The target is a RelE/ParE family toxin of a type II toxin-antitoxin system from Paratractidigestivibacter sp.: MACKVFESLEARRDLWGTLEYLESVDETGKVVRDLAAGYKAFKQNVEKFPEMYPYSTEPRLCACGCRRARAGKYIVLYKYESGEVKVAHLFHQAQDYAKLV

The starting binder is a nanobody (VHH): EVQLVESGGGLVQAGDSLRLSCTASGRTSGVYLMAWFRQAPGKEREFVSVIDLEDGATDYADSVRGRFSISADSAKNTVYLQMNSLKPEDTAVYYCAVPRDYDDDDDDDDDDSFHWGQGTQVTVSS

Computed backbone of the complex, before any changes:
Amino acid sequence: MACKVFESLEARRDLWGTLEYLESVDETGKVVRDLAAGYKAFKQNVEKFPEMYPYSTEPRLCACGCRRARAGKYIVLYKYESGEVKVAHLFHQAQDYAKLV
Amino acid sequence: EVQLVESGGGLVQAGDSLRLSCTASGRTSGVYLMAWFRQAPGKEREFVSVIDLEDGATDYADSVRGRFSISADSAKNTVYLQMNSLKPEDTAVYYCAVPRDYDDDDDDDDDDSFHWGQGTQVTVSS
């Protein structure tokens, strides 16, 4: 049974800002397509299996119940609480994203 | 196309152990996460365990936590599920799965976001 996926204002801002930036700098379009396809796959997967992605390895995020998935070279942070998936942020895997949240 | 082959299922007694294997072959570039699911007769397929092949992070469904252990041999594109202290309620077909290849932009109007193996039967008698 699929659960609801809610995207926070921050998550939507992260995603659209990243896509817009990548479209401006990625002449091949591959990075944009990888992110878009990966994020679509993440949402489809987590609707059916909200607990399939591991908790963050960052201790503070793990203690808060944050899970993480990969979409292209980006990390999607989300929580699964009260039967709902709440997407919190999207960061490049090389960022020190634990300090930014 | 990635191909997944599960093995190691069988009939065992409650309290026994089994070790399942899943080997990925074909187009395996981009495979970063391998998971085990299971489906008992008349029930929906449920998550069992996952391993991230890039950093080794693992997780488990609550029903198997402490009894099952997932590991990987990335040189062989193989993951293992060690199942200890098996119970009759663990009886199911166990499936290996990987997320669809996100850099393969073929027709993906399909609702299924995973590539699935054929499954291996595990039967635990009381």

On the target, the site takes in a helical stretch from Ala37 to Lys48, loop residues from Phe49 to Thr57, a strand from Arg67 to Arg70, and Met1. The nanobody meets it with its framework and its binding loops, CDR1, CDR2 and CDR3. Numbering is sequential along each chain, not by an antibody scheme.

The structures here are predicted, and every verdict on binding is computed from them rather than measured. Each variant is made from, and compared with, the best design so far, called the baseline.

## Positions 57 and 113

Problem: What happens when the binder's alanine 57 goes to valine in CDR2 and serine 113 to histidine in CDR3?

Solution: The pair is predicted to be neutral, and the baseline stays. Val57 keeps alanine's contact with target Pro54 and also reaches Thr57. His113 rests against target Gln44 but gives up serine's hydrogen bonds to Gln44 and Asn45. The effects may cancel, or both may be small.

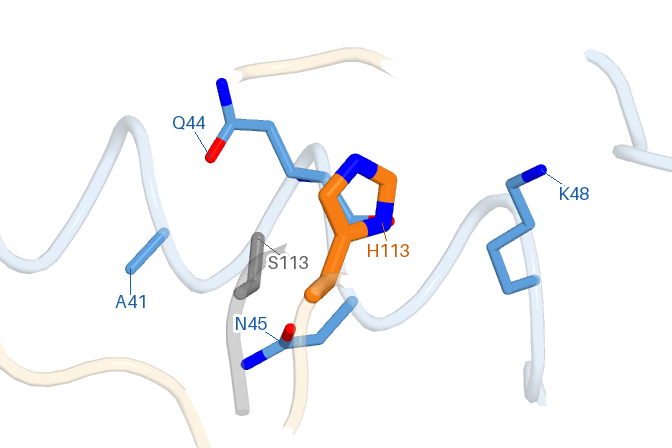
Serine 113 to histidine, with the old side chain gray, the new one orange, and target Ala41, Gln44, Asn45 and Lys48 blue. Only one of the repeated predictions is pictured each time, with dashes for its possible hydrogen bonds; the description keeps to bonds found in a majority of the models.

## Positions 32 and 113

Problem: Suppose serine 113 to histidine comes instead with tyrosine 32 to glutamate in CDR1. What then?

Solution: Binding is predicted to be impaired, and the variant is dropped. Tyr32 lies against target Arg70 and hydrogen bonds to its backbone, while the variant has no reliable docked position. Since histidine was tolerated in the previous pairing, suspicion falls on glutamate, though it is not tested alone.

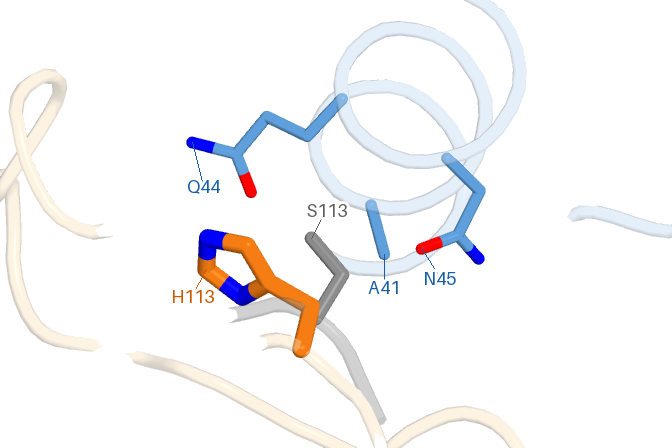
Serine 113 to histidine beside target Ala41, Gln44 and Asn45.

## Position 33

Problem: How does the binder respond to leucine 33 to alanine in CDR1?

Solution: This change is predicted to be deleterious and is not kept. Leu33 sits against the ring of target Tyr53, and with alanine the complex cannot be placed with confidence. A methyl group is probably too short to supply that hydrophobic contact.

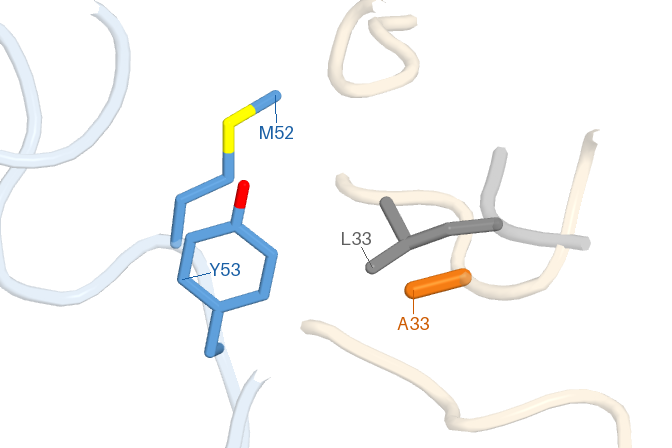
Leucine 33 to alanine near target Met52 and Tyr53.

## Positions 113 and 114

Problem: What follows from serine 113 to aspartate together with phenylalanine 114 to leucine in CDR3?

Solution: Predicted affinity is much higher, and this variant becomes the baseline. Asp113 trades serine's hydrogen bonds for contact with target Ala41 and a backbone hydrogen bond to Asn45. Leu114 keeps phenylalanine's contacts with target Asn45 and Phe49, though here it misses Met52.

Elsewhere, binder Phe37, Val50 and Asp52 gain packing against target Met52, Pro54 and Arg68, respectively. This suggests that the whole nanobody seats more closely, but the pair alone cannot tell us which change is responsible.

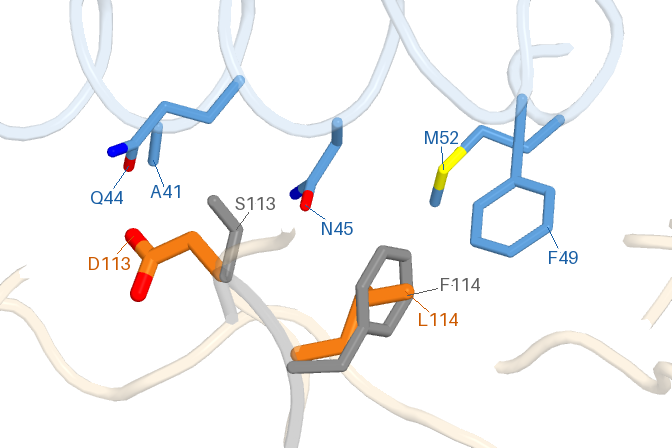
Phenylalanine 114 to leucine and serine 113 to aspartate, with target Ala41, Gln44, Asn45, Phe49 and Met52.

## Position 108

Problem: Does aspartate 108 to serine, within the acidic run of CDR3, make a difference?

Solution: The change is predicted to be neutral, so Asp108 remains. Neither side chain holds a lasting contact with the target, which probably explains why this charge is dispensable.

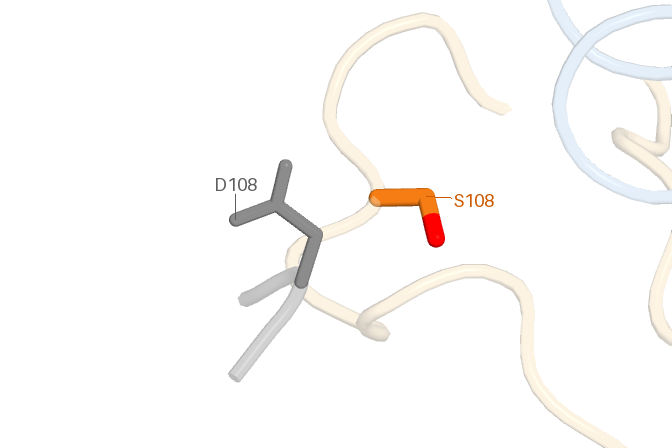
Aspartate 108 to serine, with the old binder laid onto the new pose and no target residue near enough to draw.

## Positions 50 and 52

Problem: In CDR2, what comes of valine 50 to isoleucine with aspartate 52 to tyrosine?

Solution: The pair is predicted to be severely damaging and is discarded. In the baseline, Val50 touches target Met52 and Pro54, and Asp52 forms salt bridges with target Arg68 and Arg70. The variant yields no trustworthy pose. Losing the charge is a plausible cause, but both replacements also add bulk.

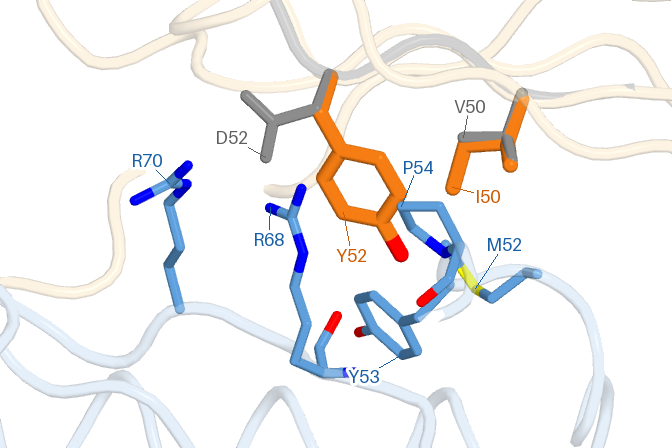
Aspartate 52 to tyrosine and valine 50 to isoleucine, laid onto the earlier pose beside target Met52, Pro54, Arg68 and Arg70.

## Position 50

Problem: What about valine 50 to threonine on its own?

Solution: This is predicted to be beneficial and sets a new baseline. Threonine has nearly valine's shape, with a hydroxyl in place of a methyl. It preserves the packing on target Met52 and Pro54 and adds a hydrogen bond to the Met52 backbone, the likely source of the gain. Binder Asp113 also comes against target Gln44.

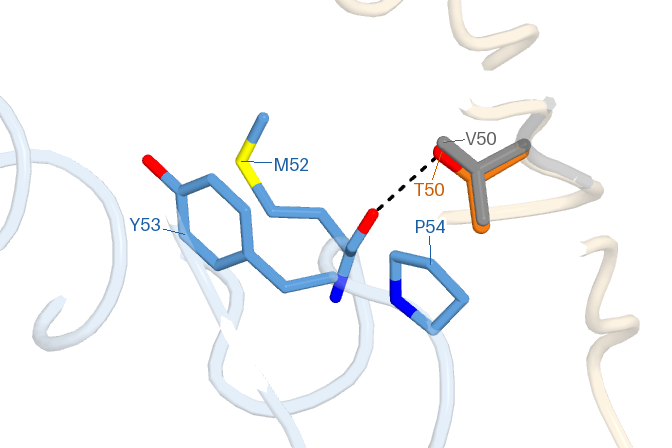
Valine 50 to threonine with target Met52, Tyr53 and Pro54.

## Position 111

Problem: How does aspartate 111 to glutamate in CDR3 compare?

Solution: Predicted affinity is about the same, and the baseline holds. Aspartate only grazes target Lys48, and the longer glutamate only grazes Gln44. The extra reach apparently finds no firm partner.

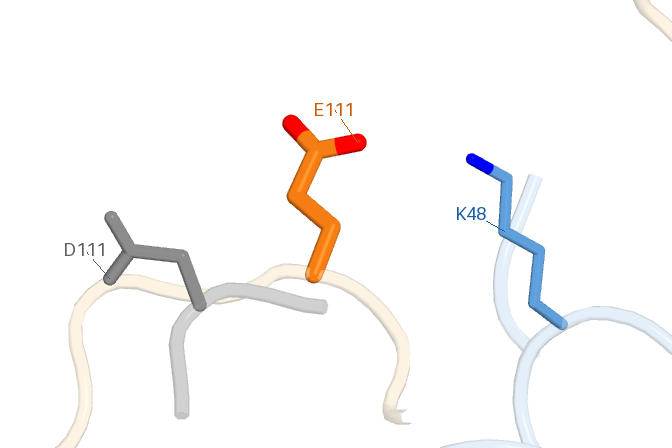
Aspartate 111 to glutamate near target Lys48, with the old binder laid onto the new pose.

## Positions 58 and 113

Problem: What results from threonine 58 to serine in CDR2, combined with aspartate 113 to serine?

Solution: The variant is superior by the score, and both changes carry forward. Residue 58 just brushes target Pro54 either way. Ser113, the starting residue restored, matches aspartate's packing on target Ala41 and Gln44 and its backbone hydrogen bond to Asn45. The contacts do not explain the gain, but Asp113 is evidently not needed to keep the earlier improvement.

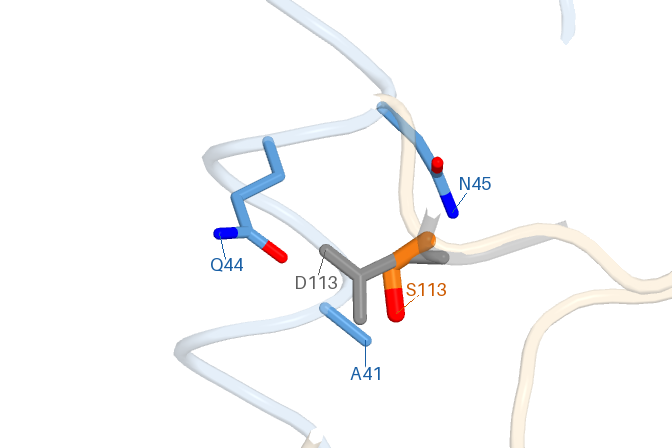
Aspartate 113 to serine beside target Ala41, Gln44 and Asn45.

## Positions 32 and 33

Problem: How does CDR1 fare with tyrosine 32 to glycine and leucine 33 to methionine?

Solution: Predicted affinity is lower, so neither is adopted. Glycine loses both tyrosine's packing and its hydrogen bond at target Arg70. Leu33 now spans target Tyr53 and Pro54, whereas methionine holds only Tyr53. Either loss could matter, and a new hydrogen bond from binder Ser113 to target Gln44 does not appear to compensate.

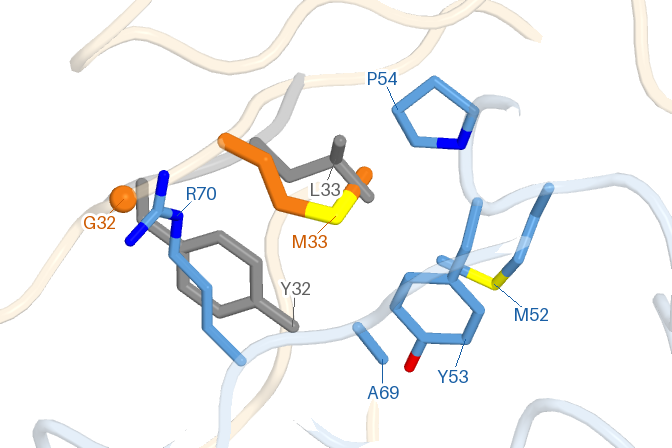
Leucine 33 to methionine and tyrosine 32 to glycine, with target Tyr53, Pro54 and Arg70.

## Position 101

Problem: What does aspartate 101 to tyrosine do in CDR3?

Solution: It is predicted to be tolerated, without displacing the baseline. Neither residue engages the target steadily. Nearby, binder Asp103 loses its salt bridge to target Lys40, which suggests that this link contributes little.

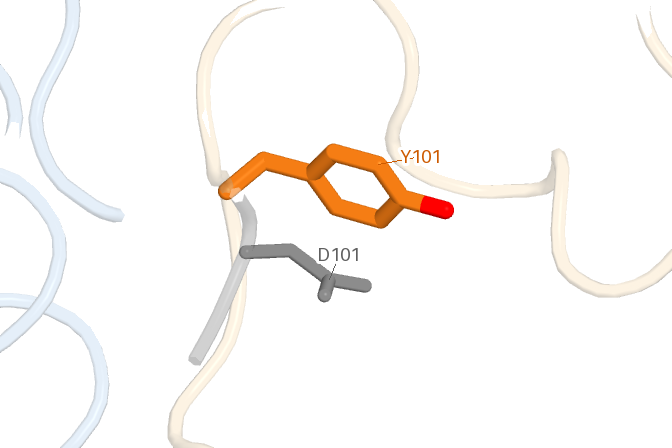
Aspartate 101 to tyrosine, with no target residue close enough to show.

## Positions 32 and 33 again

Problem: Consider tyrosine 32 to phenylalanine with leucine 33 to lysine. What should we expect?

Solution: The variant is far inferior by the score and is set aside. No dependable pose emerges. Phenylalanine keeps the ring that lay on target Arg70 but lacks the hydroxyl. Lysine puts a positive charge where leucine covered target Tyr53 and Pro54, near the target's arginines. That seems the harsher change, although the two are not separated.

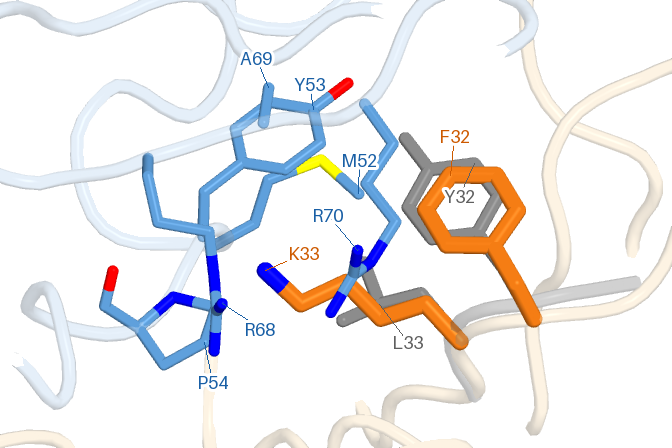
Tyrosine 32 to phenylalanine and leucine 33 to lysine, laid onto the earlier pose near target Tyr53, Pro54 and Arg70.

## Position 114

Problem: What if we make leucine 114 to phenylalanine alone, restoring the starting residue?

Solution: This is predicted to be strongly deleterious, so leucine stays. In this background both residues touch target Asn45, Phe49 and Met52. With phenylalanine, however, binder Phe37 loses its packing on target Met52, Thr50 on Pro54, and Glu54 on Arg70, despite small gains along the target's helix.

The larger, rigid ring probably props the surfaces apart. This isolated reversal points to Leu114 as the main source of the earlier large gain.

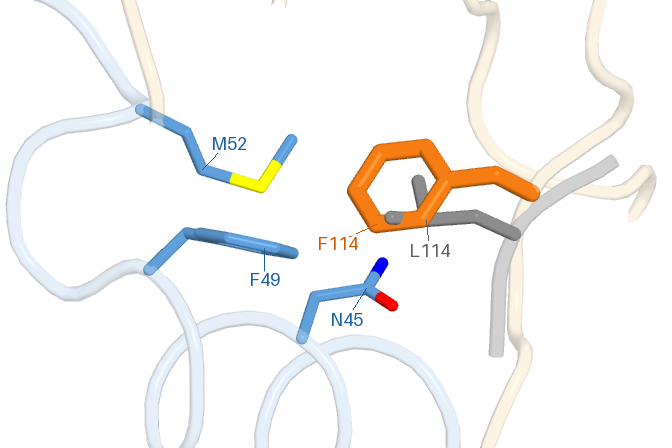
Leucine 114 to phenylalanine against target Asn45, Phe49 and Met52.

## Positions 33 and 59

Problem: What is the effect of leucine 33 to serine with aspartate 59 to valine in CDR2?

Solution: The combination is predicted to impair binding and is left behind. Serine lets go of target Tyr53 and Pro54. Val59 touches both, but gives up aspartate's contact with target Tyr55 and its salt bridge to Arg67. Binder Tyr32 also loses its hydrogen bond and Thr50 its packing, so the cost may be spread widely.

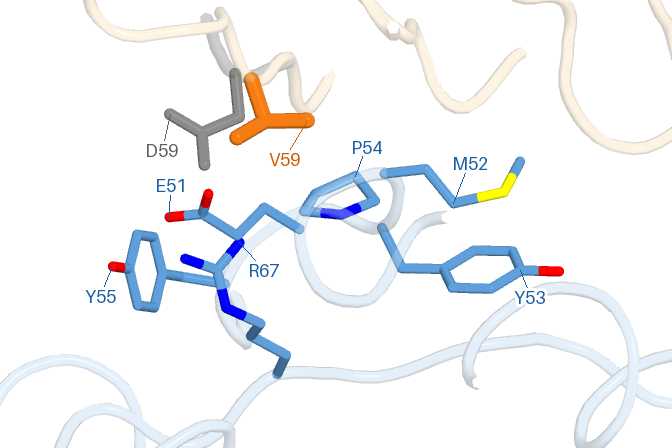
Aspartate 59 to valine near target Tyr53, Pro54, Tyr55 and Arg67.

## Position 113

Problem: How does serine 113 to isoleucine turn out?

Solution: It is inferior by the score, and serine is retained. Isoleucine rests on target Gln44 and Asn45 but loses the Ala41 contact and the backbone hydrogen bond. Binder Phe37 leaves target Met52, and the salt bridges from binder Asp103 and Asp112 to target Lys40 and Lys48 disappear. Histidine was tolerated in an earlier pairing, so the trouble may be isoleucine's branched, hydrophobic shape more than its size.

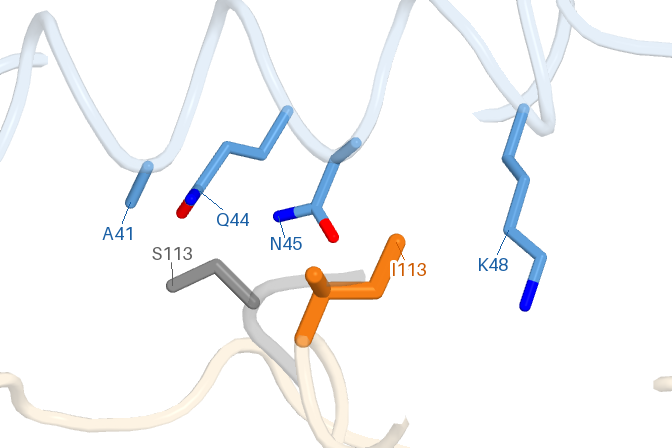
Serine 113 to isoleucine beside target Ala41, Gln44, Asn45 and Lys48.

## Positions 102 and 111

Problem: In CDR3, what do tyrosine 102 to histidine and aspartate 111 to leucine bring?

Solution: Together they are predicted to be neutral and are not taken up. Residue 102 skims target Ala37 in both forms, while residue 111 shifts a faint contact from target Gln44 to Lys48. Binder Asp112 loses its salt bridge to Lys48 at no evident cost, suggesting a loosely held edge.

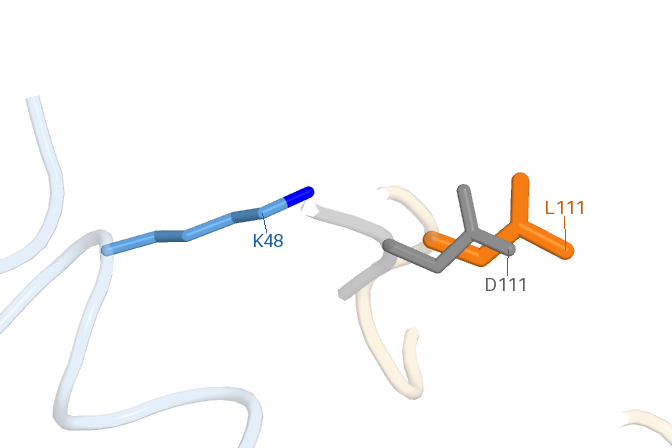
Aspartate 111 to leucine near target Lys48.

## Position 58

Problem: Where does serine 58 to asparagine leave the design?

Solution: Predicted affinity is essentially unchanged, and Ser58 stays. Both small polar side chains make only a glancing contact with target Pro54, so there is probably little to choose between them.

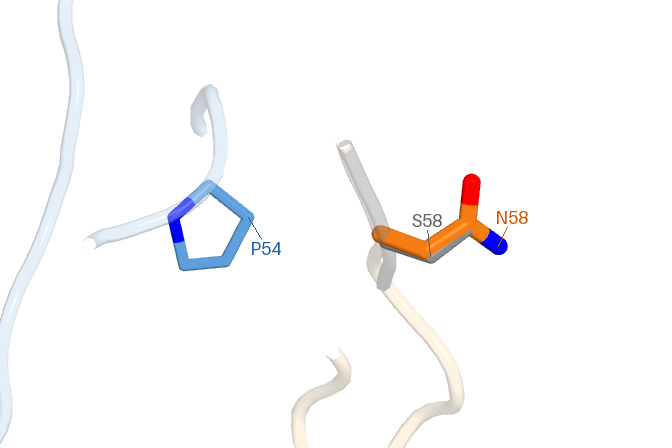
Serine 58 to asparagine near target Pro54.

## Positions 32 and 106

Problem: What happens with tyrosine 32 to threonine in CDR1 and aspartate 106 to phenylalanine in CDR3?

Solution: The pair is predicted to be tolerated, and the baseline stands. Thr32 still touches target Arg70 but lacks the hydrogen bond. Phe106 lies against target Lys40 and Gln44, where aspartate had no stable contact. Binder Glu54 and Asp103 lose their salt bridges to target Arg70 and Lys40. The new packing may offset these losses, or they may simply be minor.

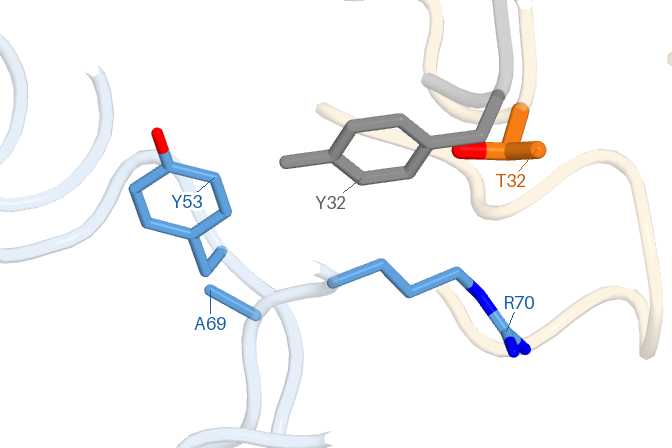
Tyrosine 32 to threonine with target Tyr53, Ala69 and Arg70.

## Positions 33 and 59 again

Problem: How do leucine 33 to phenylalanine and aspartate 59 to serine perform together?

Solution: They are predicted to be damaging and are not carried forward. Phe33 extends leucine's contacts beyond target Tyr53 and Pro54 to Ala69 and Arg70. Ser59 keeps target Tyr55 but cannot form the salt bridge to Arg67. New packing appears around target Met52 and Tyr53, yet binder Phe47 leaves Met52, and Tyr32 and Asp55 lose their polar bonds to Arg70. Crowding by the ring, the missing charge, or both could be responsible.

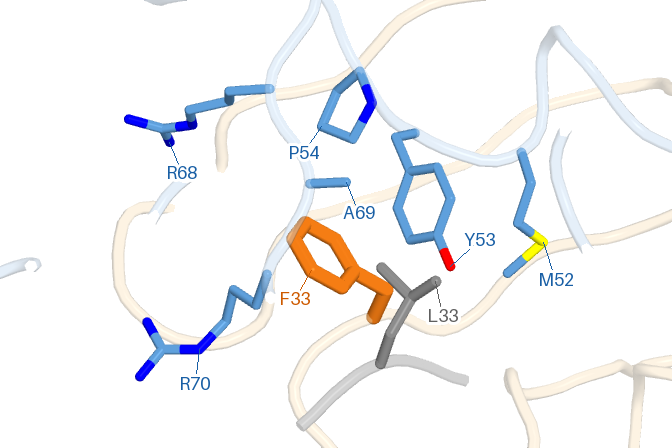
Leucine 33 to phenylalanine among target Tyr53, Pro54, Ala69 and Arg70.

## What this target wants

The best design carries valine 50 to threonine, threonine 58 to serine and phenylalanine 114 to leucine, and its predicted affinity is far higher than the starting binder's, with a confidently modelled interface: EVQLVESGGGLVQAGDSLRLSCTASGRTSGVYLMAWFRQAPGKEREFVSTIDLEDGASDYADSVRGRFSISADSAKNTVYLQMNSLKPEDTAVYYCAVPRDYDDDDDDDDDDSLHWGQGTQVTVSS

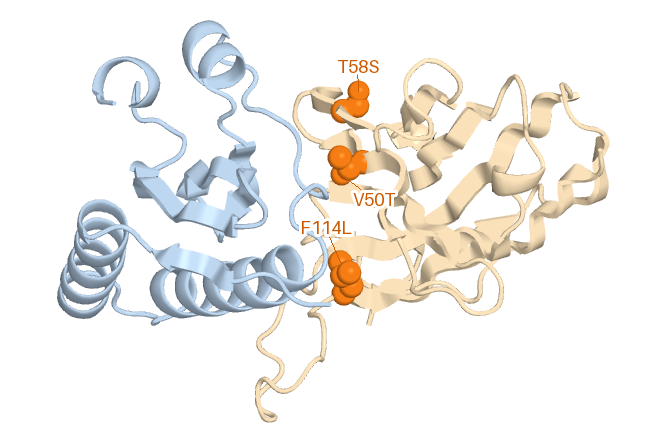
The final complex, with the target pale blue, the binder pale orange, and side chains that differ from the start as orange spheres.

The predictions favor a close hydrophobic fit over target Phe49 and Met52. Leucine at binder position 114 suits this patch, alongside framework Phe37, Phe47 and Trp116. Position 50 favors threonine, which both packs and hydrogen bonds to the target's backbone. Leu33 is best kept against target Tyr53 and Pro54: every variant replacing it ranks lower, though only alanine is tested alone.

Facing target Arg67, Arg68 and Arg70, the predictions favor keeping the acidic CDR2 residues Asp52, Glu54, Asp55 and Asp59, although none is changed in isolation. Tyr32 serves well at target Arg70, with threonine tolerated in one pairing, and small, polar Ser113 suits the target's helix. Binder positions 101, 102, 108 and 111 appear permissive.

The changes to avoid, by these predictions, are phenylalanine at 114, isoleucine at 113, a shortened side chain at 33, and added bulk at 50 and 52 together. More contacts at one residue are no guarantee of a better design when the rest of the interface loosens.